# Nanobody substitutions against a molybdate ABC transporter substrate-binding protein

The target was a molybdate ABC transporter substrate-binding protein from Marinilabiliaceae.

Target sequence: MKYIIVIILAIFIGSCKKVKKNNTEEAKIEQKEILIYCENVMVPVLQELTNDFELKNKCKIKLHNDCSQNLASLIQYSLEGDIYFPASKDGFKKLQGNTKSFITDSVFVGYNPLVVMSLKGNPSGYSGDIRSLIQKKHAVIIANPETSSLGFETRKLLTHKNLYSDLILNVVALSTDSRGLVKSLKNSEAQLVINWKSDLYTNGNADEVDVFPIPENEEMLAEIYAGILSTSHHKDLAKDFLEYATGEKGISVFRKYGFNRRKSLIF

Starting nanobody, numbered sequentially along its chain: QVQLQESGGGLVQPGGSLRLSCAASGTTKPPKYLGWYRQAPGKERELVASITIKVWTSYAESVEGRFTISRDNVKNTLYLQMNSLKPEDTAMYYCRDFTSKSWGQGTQVTVSS

Here is the predicted structure of the unmutated complex.
């Protein structure tokens, strides 16, 4: 394991001179640093988990959030980073390949449920019955299934419910990614969207939108995996964090931020 | 900050009609999403109708077919045409801008003989 040496720049006049004593060198504070690339909806849960983990361990954890397409490009270009944490399993596709894989290990984290969202107050009067979305009562936007993991998972859910073919005829537009769906509500470009439940907990959205559950069993939910990157120089620490994040404390924090996570007894 | 002022309430007999207006000020652009709420004594405010700047409308079941929401984006005014009024329509009626979260002060509608 390589250590990242953080030079603490608290230099007083005497501090630089004290560098000489051990050779005058002040004992370097050994601080391992890990970098997590994560999708935007993961930031609240990961910020809480990483803050707690840092307090219990001698390390620093940095989050770099973006959409999965940009993250995949950045990982491949920079050749840096320790953990990849997309919003669904579909986010791994560009990082795993026949000739080179950027993922050396992965762990199941939980599920990322979809919801119907409206502006706060439900001004279009959505009943909570997702079948009403095919009745042309509401101006609906979904994410594009061809260009986003959110869109892919939305199509998968709706297809399972036998609604996709009719719903896609009623949508007024497709969003390019998840970031635009709440913006579309705020701009009244849509009355309803289908989005991650977890997006409620980003950017102050809890004050701006209402959510309506979409009933489904867990087998139909988008699956979240986290991966250890081949570029990691701190793979053991990365594994320790993922074990923490998938343990009892991690499960409770994921639930707090709108993710489904259950304990299953294997029989 | 968007400011909303309702007018047009009053006393009317059952089966009668009223037209409510809500003037929006404090903005140079028409509000994107407007609606009417009502509150009967001892009850929660309830959504009656809504309309977007693209003229997509929605109505509560209790008023559908009797009430018509409309807007004039030049005058920045929201309207509610209320026909076939019933005693249960008696309430304070409020204008709402869903984007700015502004409320008007309300106008009273009383349906009674």
């Amino acid at each position: 394991m390589k250590y990242i040496i953080v030079i603490i720049l608290a230099i007083f006049i005497g501090s630089c001179k004290k560098v000489k004593k051990n050779n005058t060198e002040e004992a370097k504070i050994e601080q391992k640093e890990i970098l997590i690339y994560c999708e935007n909806v993961m930031v609240p849960v990961l910020q809480e988990l990483t803050n707690d983990f840092e307090l219990k361990n001698k390390c620093k954890i940095k989050l770099h959030n973006d959409c999965s397409q940009n993250l995949a490009s950045l990982i491949q270009y920079s050749l840096e980073g320790d953990i990849y944490f997309p919003a669904s399993k579909d986010g791994f596709k560009k990082l795993q390949g026949n000739t080179k894989s950027f993922i050396t290990d992965s762990v199941f984290v939980g599920y990322n449920p979809l919801v119907v969202m409206s502006l706060k107050g439900n001004p279009s009067g959505y009943s909570g019955d997702i079948r009403s979305l095919i009745q042309k009562k509401h101006a609906v936007i979904i994410a594009n299934p061809e260009t986003s993991s959110l869109g892919f998972e939305t199509r998968k859910l709706l297809t399972h419910k036998n609604l996709y073919s009719d719903l896609i005829l009623n949508v007024v537009a497709l969003s390019t990614d998840s970031r635009g769906l709440v913006k579309s509500l705020k701009n009244s470009e849509a009355q309803l969207v289908i989005n991650w439940k977890s997006d409620l907990y980003t950017n102050g959205n809890a004050d701006e939108v209402d959510v309506f559950p979409i009933p489904e069993n867990e087998e139909m939910l988008a699956e979240i995996y986290a991966g250890i990157l081949s570029t990691s120089h701190h793979k053991d620490l990365a594994k320790d964090f993922l074990e923490y994040a998938t343990g009892e404390k991690g499960i409770s924090v994921f639930r707090k931020y709108g993710f489904n996570r259950r304990k299953s007894l294997i029989f | 900050q968007v400011q909303l002022q309702e007018s047009g309430g009053g006393l009317v007999q059952p089966g009668g009609s009223l037209r409510l207006s809500c003037a929006a000020s404090g903005t140079t652009k028409p509000p994107k999403y407007l609606g009417w709420y009502r509150q009967a004594p001892g009850k929660e405010r309830e959504l009656v109708a809504s309309i977007t700047i693209k003229v997509w409308t929605s109505y509560a079941e209790s008023v559908e077919g009797r009430f018509t929401i409309s807007r004039d984006n030049v005058k920045n005014t929201l309207y509610l045409q209320m026909n076939s009024l019933k005693p249960e329509d008696t309430a304070m009626y409020y204008c709402r801008d869903f984007t700015s979260k502004s409320w008007g002060q309300g106008t009273q509608v009383t349906v009674s003989s």

All structures and binding outcomes described here were computed rather than measured.

## CDR contacts around target P123 and S124

Round 1. Under K32Y+W56I+S58L, predicted affinity for the target fell sharply. In the starting design, binder K32 in CDR1 lay against target N187. In CDR2, W56 covered target A139, E189 and Q191, while S58 hydrogen-bonded to the backbone of target S124. The variant could not be placed reliably on the target. Isoleucine offers less surface than tryptophan and leucine has no hydrogen-bonding side chain, but neither effect was isolated.

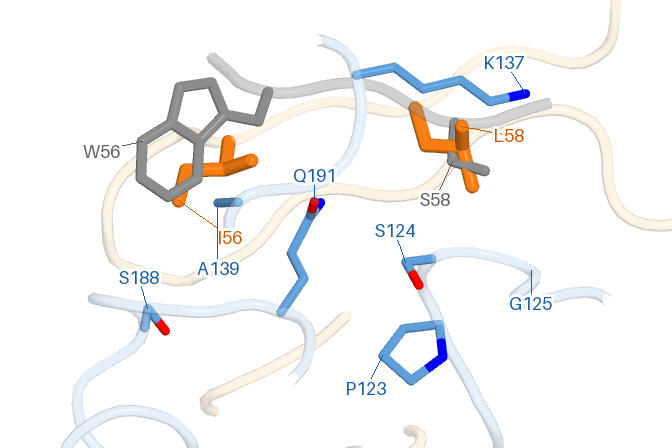
W56I and S58L near target S124, A139 and Q191, with old side chains in gray, new ones in orange and target residues in blue. Throughout, dashed lines are the polar contacts of just the one model drawn; the discussion ignores those that don't recur across predictions.

Round 2. The bottom line on K32R+Y33I+F98S was much poorer predicted binding. Binder Y33 had touched target L119, P123 and Q191, hydrogen-bonding to Q191 and the S124 backbone, and F98 in CDR3 had also rested on P123. No dependable complex emerged. Aromatic rings pair well with proline, so removing both may have outweighed the conservative change at position 32.

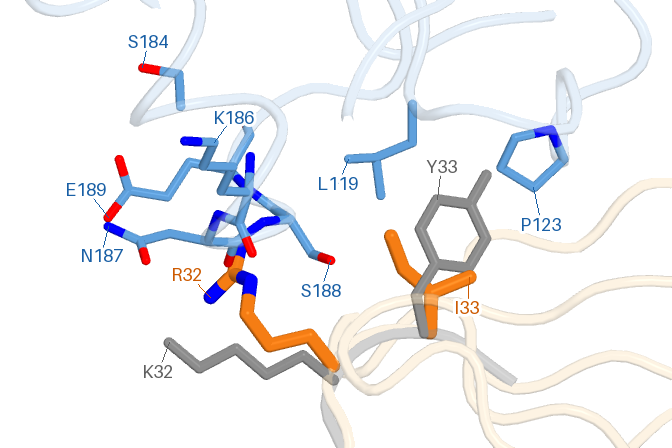
Y33I and K32R laid onto the earlier design's pose, near target L119, P123 and N187.

Round 3. The S50V+T99S+K101R variant was dropped, as it was predicted to bind far worse. Binder S50 in CDR2 had sat against target P123 and hydrogen-bonded to its backbone. In CDR3, T99 had only grazed target K186, whereas K101 had formed a salt bridge with target E208 and a hydrogen bond to the D207 backbone. The variant's placement was uncertain. Arginine preserved the charge, leaving the lost hydroxyl at position 50 as one plausible cause.

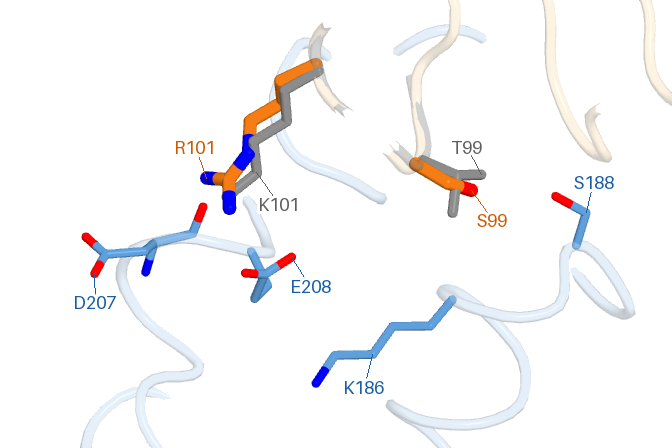
K101R and T99S laid onto the earlier design's pose, near target K186, D207 and E208.

Round 4. Relative to the running best, Y33F+F98W+K101R was predicted to be strongly detrimental to binding. The substitutions removed the hydrogen-bonding hydroxyl of binder Y33, enlarged the ring facing target P123 and reshaped the cation facing target E208. Although each was chemically conservative, together they left no well-defined binding mode, and the contacts did not reveal why.

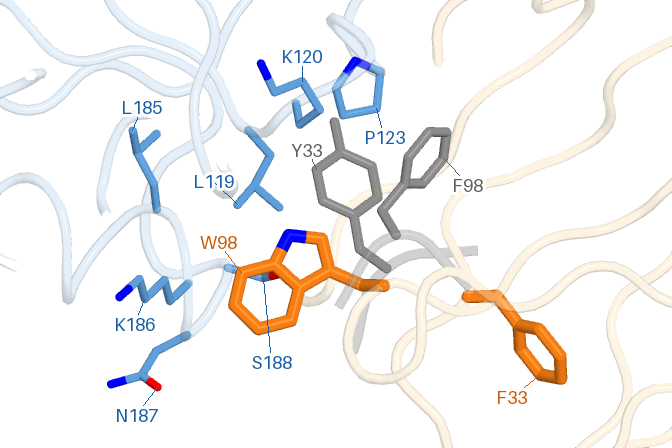
Y33F and F98W laid onto the earlier design's pose, near target L119, P123 and K186.

Round 5. The Y33S+F98D+T99W variant was assessed next, and its modelled binding was far weaker than that of the running best, still the starting design. Both aromatic rings on target P123 were again removed, one in favor of a charge, and a bulky indole replaced the threonine near target K186. No reliable pose resulted. Lost nonpolar contact and crowding were both possible explanations.

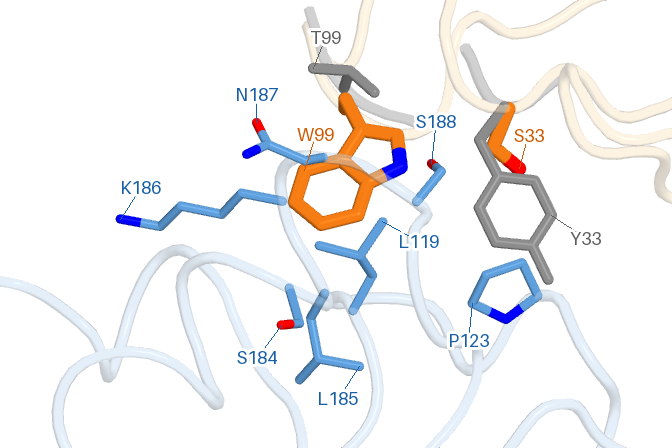
Y33S and T99W laid onto the earlier design's pose, near target L119, P123 and K186.

## CDR3 and CDR2 beside target L119, P123 and A139

Round 6. Under T99I, predicted affinity went up. Where binder T99 had made only marginal contact with target K186, isoleucine settled against both K186 and L119. It retains threonine's branched shape but is larger and wholly nonpolar, which probably suited the leucine and the hydrocarbon stem of the lysine. T99I was carried forward in the new running best.

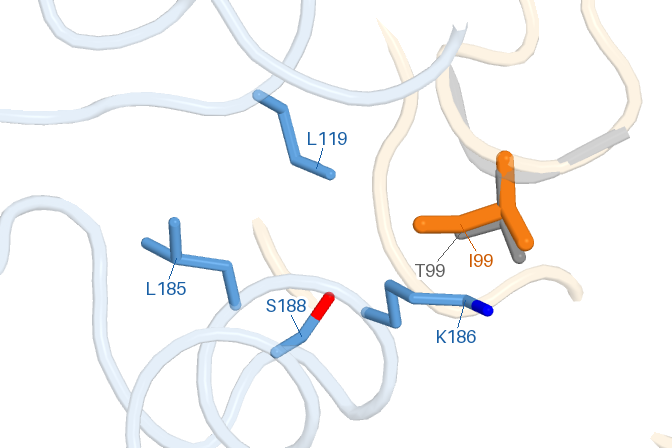
T99I beside target L119 and K186.

Round 7. For S50A, the bottom line was a steep decline in predicted binding. Alanine lacks only the hydroxyl through which binder S50 had bonded to the backbone of target P123, yet the variant had no trustworthy pose. This suggested that the hydrogen bond helped anchor the interface, consistent with the result for the valine-containing variant in round 3.

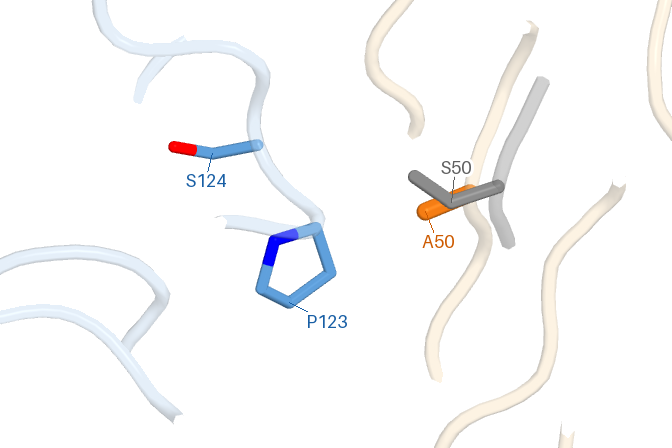
S50A beside target P123 and S124.

Round 8. The W56R+S58N+I99R variant was set aside, with far worse binding predicted. Binder R56 kept the contact with target A139 but lost E189 and Q191, while N58 preserved serine's interactions with target S124. R99 touched target K186 and N187 but gave up L119. New contacts from binder K32 to target S188 and binder T52 to target Q191 did not compensate. Replacing two hydrophobic side chains with cations on a lysine-bearing surface was the likely cost.

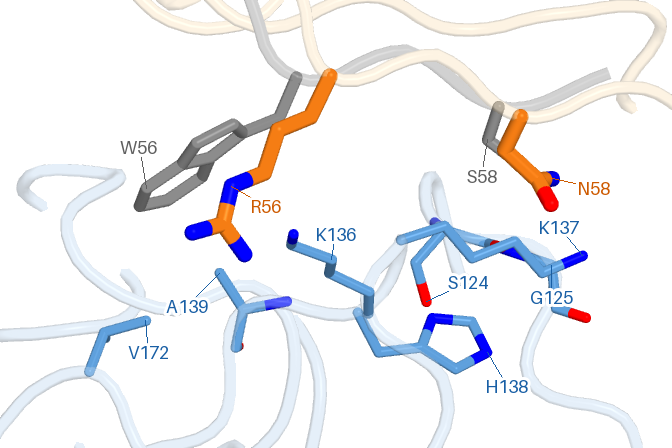
W56R and S58N near target S124, K137 and A139.

## The polar rim and the surface around target P123 and A139

Round 9. K32R+K54N+K101N was expected to be highly detrimental to binding compared with the running best. Binder K32 had contacted target N187, and K54 in CDR2 had brushed target S188 and E189. The variant could not be positioned with confidence. Neutral asparagines removed the positive charges near target E189 and E208, precluding the K101 salt bridge, although their separate effects were unknown.

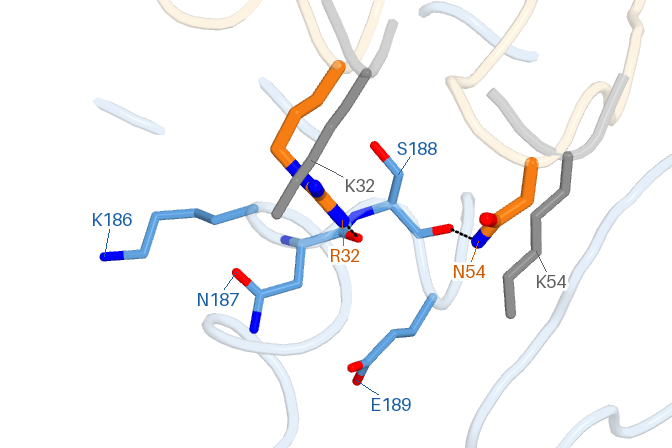
K32R and K54N near target N187, S188 and E189.

Round 10. For the Y33F+S58P+F98K variant, computed binding was much weaker than that of the running best. Phenylalanine and proline could not reproduce the side-chain hydrogen bonds from binder Y33 and S58 to the target S124 backbone, and lysine replaced a ring on target P123 with a flexible cation. The binding mode was unresolved. Proline may also have distorted the binder's backbone.

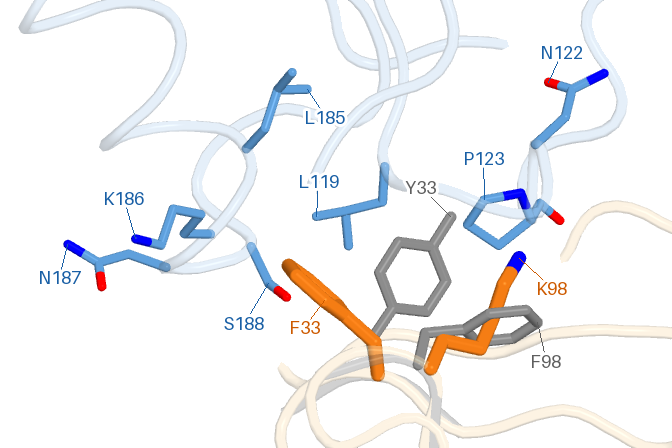
Y33F and F98K laid onto the earlier design's pose, near target L119, N122 and P123.

Round 11. Under W56R, predicted affinity dropped steeply. Binder R56 still touched target A139 and Q191 and added a hydrogen bond to the target K136 backbone, but lost E189. Elsewhere, framework Y37 of the binder bonded to the target G121 backbone, while binder I99 lost target L119. The added hydrogen bonds evidently did not make up for the losses. As in round 8, a broad ring appeared to suit this patch better than a cation near target K136 and K137.

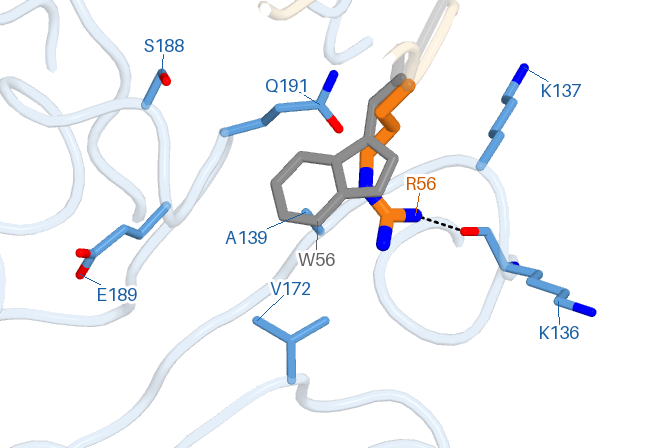
W56R near target K136, K137, A139 and Q191.

Round 12. The bottom line on K54E was far poorer predicted binding. Binder K54 had only skimmed target S188 and E189, yet reversing its charge left no credible pose. Repulsion from E189, or loss of attraction to it, was a reasonable inference, and the latter could also have applied to K54N in round 9. Charge can matter even where direct contact is slight.

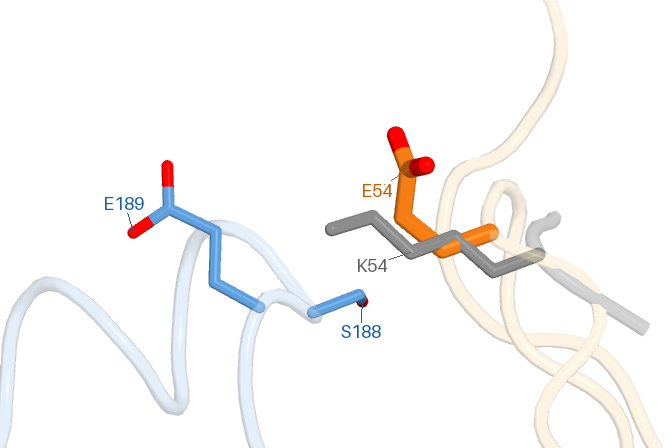
K54E near target S188 and E189.

Round 13. The K32Y+I99Y+K101D variant was discarded, being predicted to bind much worse. Large rings replaced binder K32 at target N187 and binder I99 at target L119 and K186, while aspartate put a negative charge opposite target D207 and E208. No reliable complex was obtained. Turning a salt bridge into a repulsion was a plausible cause, though the rings may have contributed.

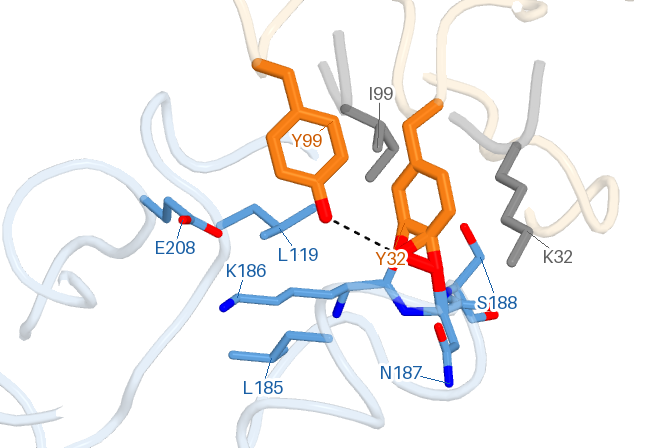
K32Y and I99Y near target L119, K186 and N187.

Round 14. Against the running best, K32S+S50Q+W56H was predicted to be very detrimental to binding. The side chain at target N187 was shortened and the ring over target A139 and Q191 reduced, and the variant's pose was indeterminate. Glutamine can hydrogen-bond, but may have been too long to take the place of binder S50 against the target P123 backbone.

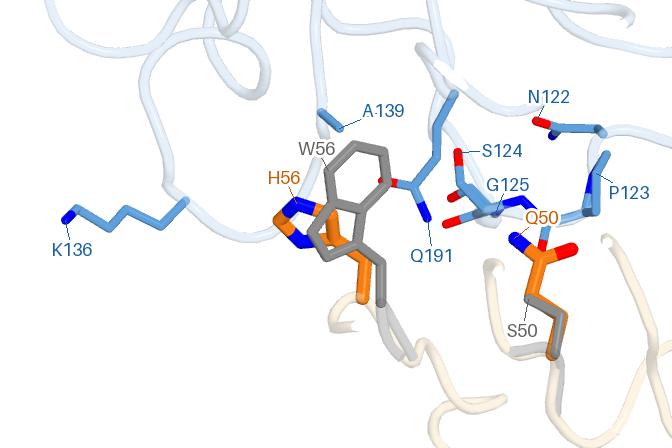
W56H and S50Q laid onto the earlier design's pose, near target P123, A139 and Q191.

Round 15. When the T52N+I99K+K101E variant was assessed, its predicted binding was far below that of the running best. Binder T52 in CDR2 had made only glancing contact with target Q191. The other substitutions set like charges together, binder K99 near target K186 and binder E101 near target E208. Either repulsion could have explained the absence of a dependable pose.

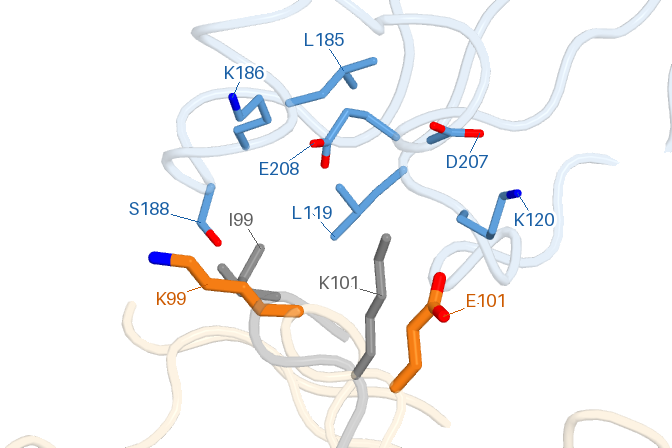
I99K and K101E near target L119, K186, D207 and E208.

## CDR1 and CDR2 around target S188

Round 16. Under Y33T+W56Y+S58H, predicted affinity rose. Binder T33 kept the contact with target P123 and hydrogen-bonded to target S188, giving up tyrosine's interactions with L119, S124 and Q191. Y56 retained a ring against target A139 and Q191 but lost E189, so that contact appeared dispensable. H58 preserved the hydrogen bond to the target S124 backbone and extended to G125, and binder F98 gained target G121.

No single substitution could be credited. The result did show that Y33 was replaceable, and the earlier variants lacking it had all also changed F98. All three substitutions joined T99I in the running best.

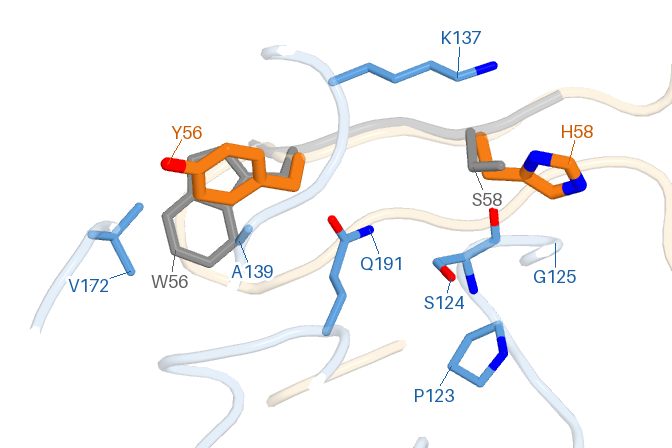
W56Y and S58H near target S124, G125, A139 and Q191.

Round 17. The bottom line on P31L+I53L+V55G was improved predicted binding. Binder positions 31 in CDR1 and 55 in CDR2 had no persistent target contact before or after. Binder I53 had just reached target S188, whereas L53 hydrogen-bonded to it through its own backbone. Binder K32 also gained S188, and T33 gained target L119. Removing a proline and introducing a glycine may have let the loops settle closer, but the effects were not separated. All three substitutions were kept.

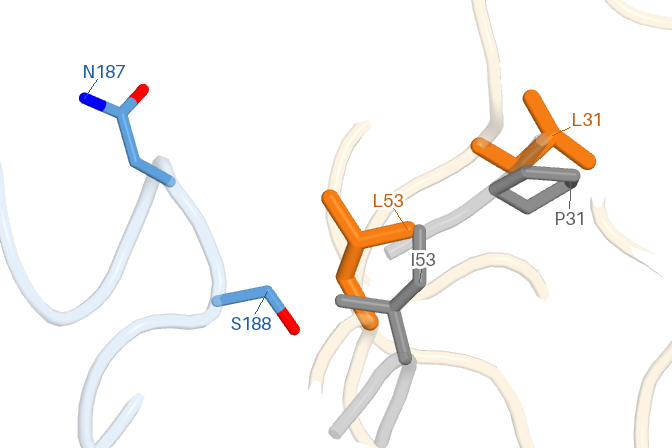
I53L and P31L near target N187 and S188.

## The interface as a whole

The best design overall came from round 17 and carried P31L+Y33T+I53L+V55G+W56Y+S58H+T99I. Its interface was confidently modelled, and it was predicted to bind far better than the starting design.

Final sequence: QVQLQESGGGLVQPGGSLRLSCAASGTTKPLKTLGWYRQAPGKERELVASITLKGYTHYAESVEGRFTISRDNVKNTLYLQMNSLKPEDTAMYYCRDFISKSWGQGTQVTVSS

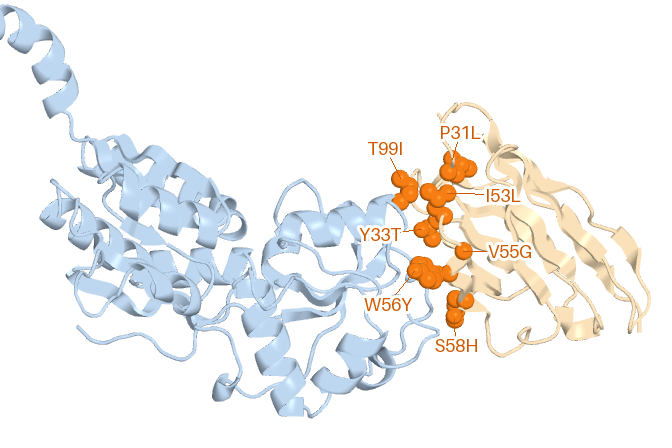
The whole final complex, with the target in pale blue, the binder in pale orange and side chains that differ from the start as orange spheres.

The predictions favored enclosing target P123 with binder T33, framework L47, S50 and F98. A small hydroxyl-bearing side chain at position 50 was the best-supported requirement there. Phenylalanine at 98 was present in every improved design, although it was never changed alone. Beside this core, they favored a medium-sized aliphatic residue at 99 against target L119 and K186, an aromatic tyrosine or tryptophan at 56 over target A139 and Q191, and a hydrogen-bonding side chain at 58 for the target S124 backbone. In the final model, Y56 also reached target V172.

At the rim, the favored design gathered binder K32, the T33 hydroxyl, T52 and the L53 backbone around target S188, and kept lysines at 54 and 101 facing target E189 and E208. Single substitutions argued most directly against alanine at 50, glutamate at 54 and arginine at 56. On the weaker evidence of combined substitutions, the predictions also disfavored charged or bulky aromatic residues at 99 and the replacement of F98 or K101.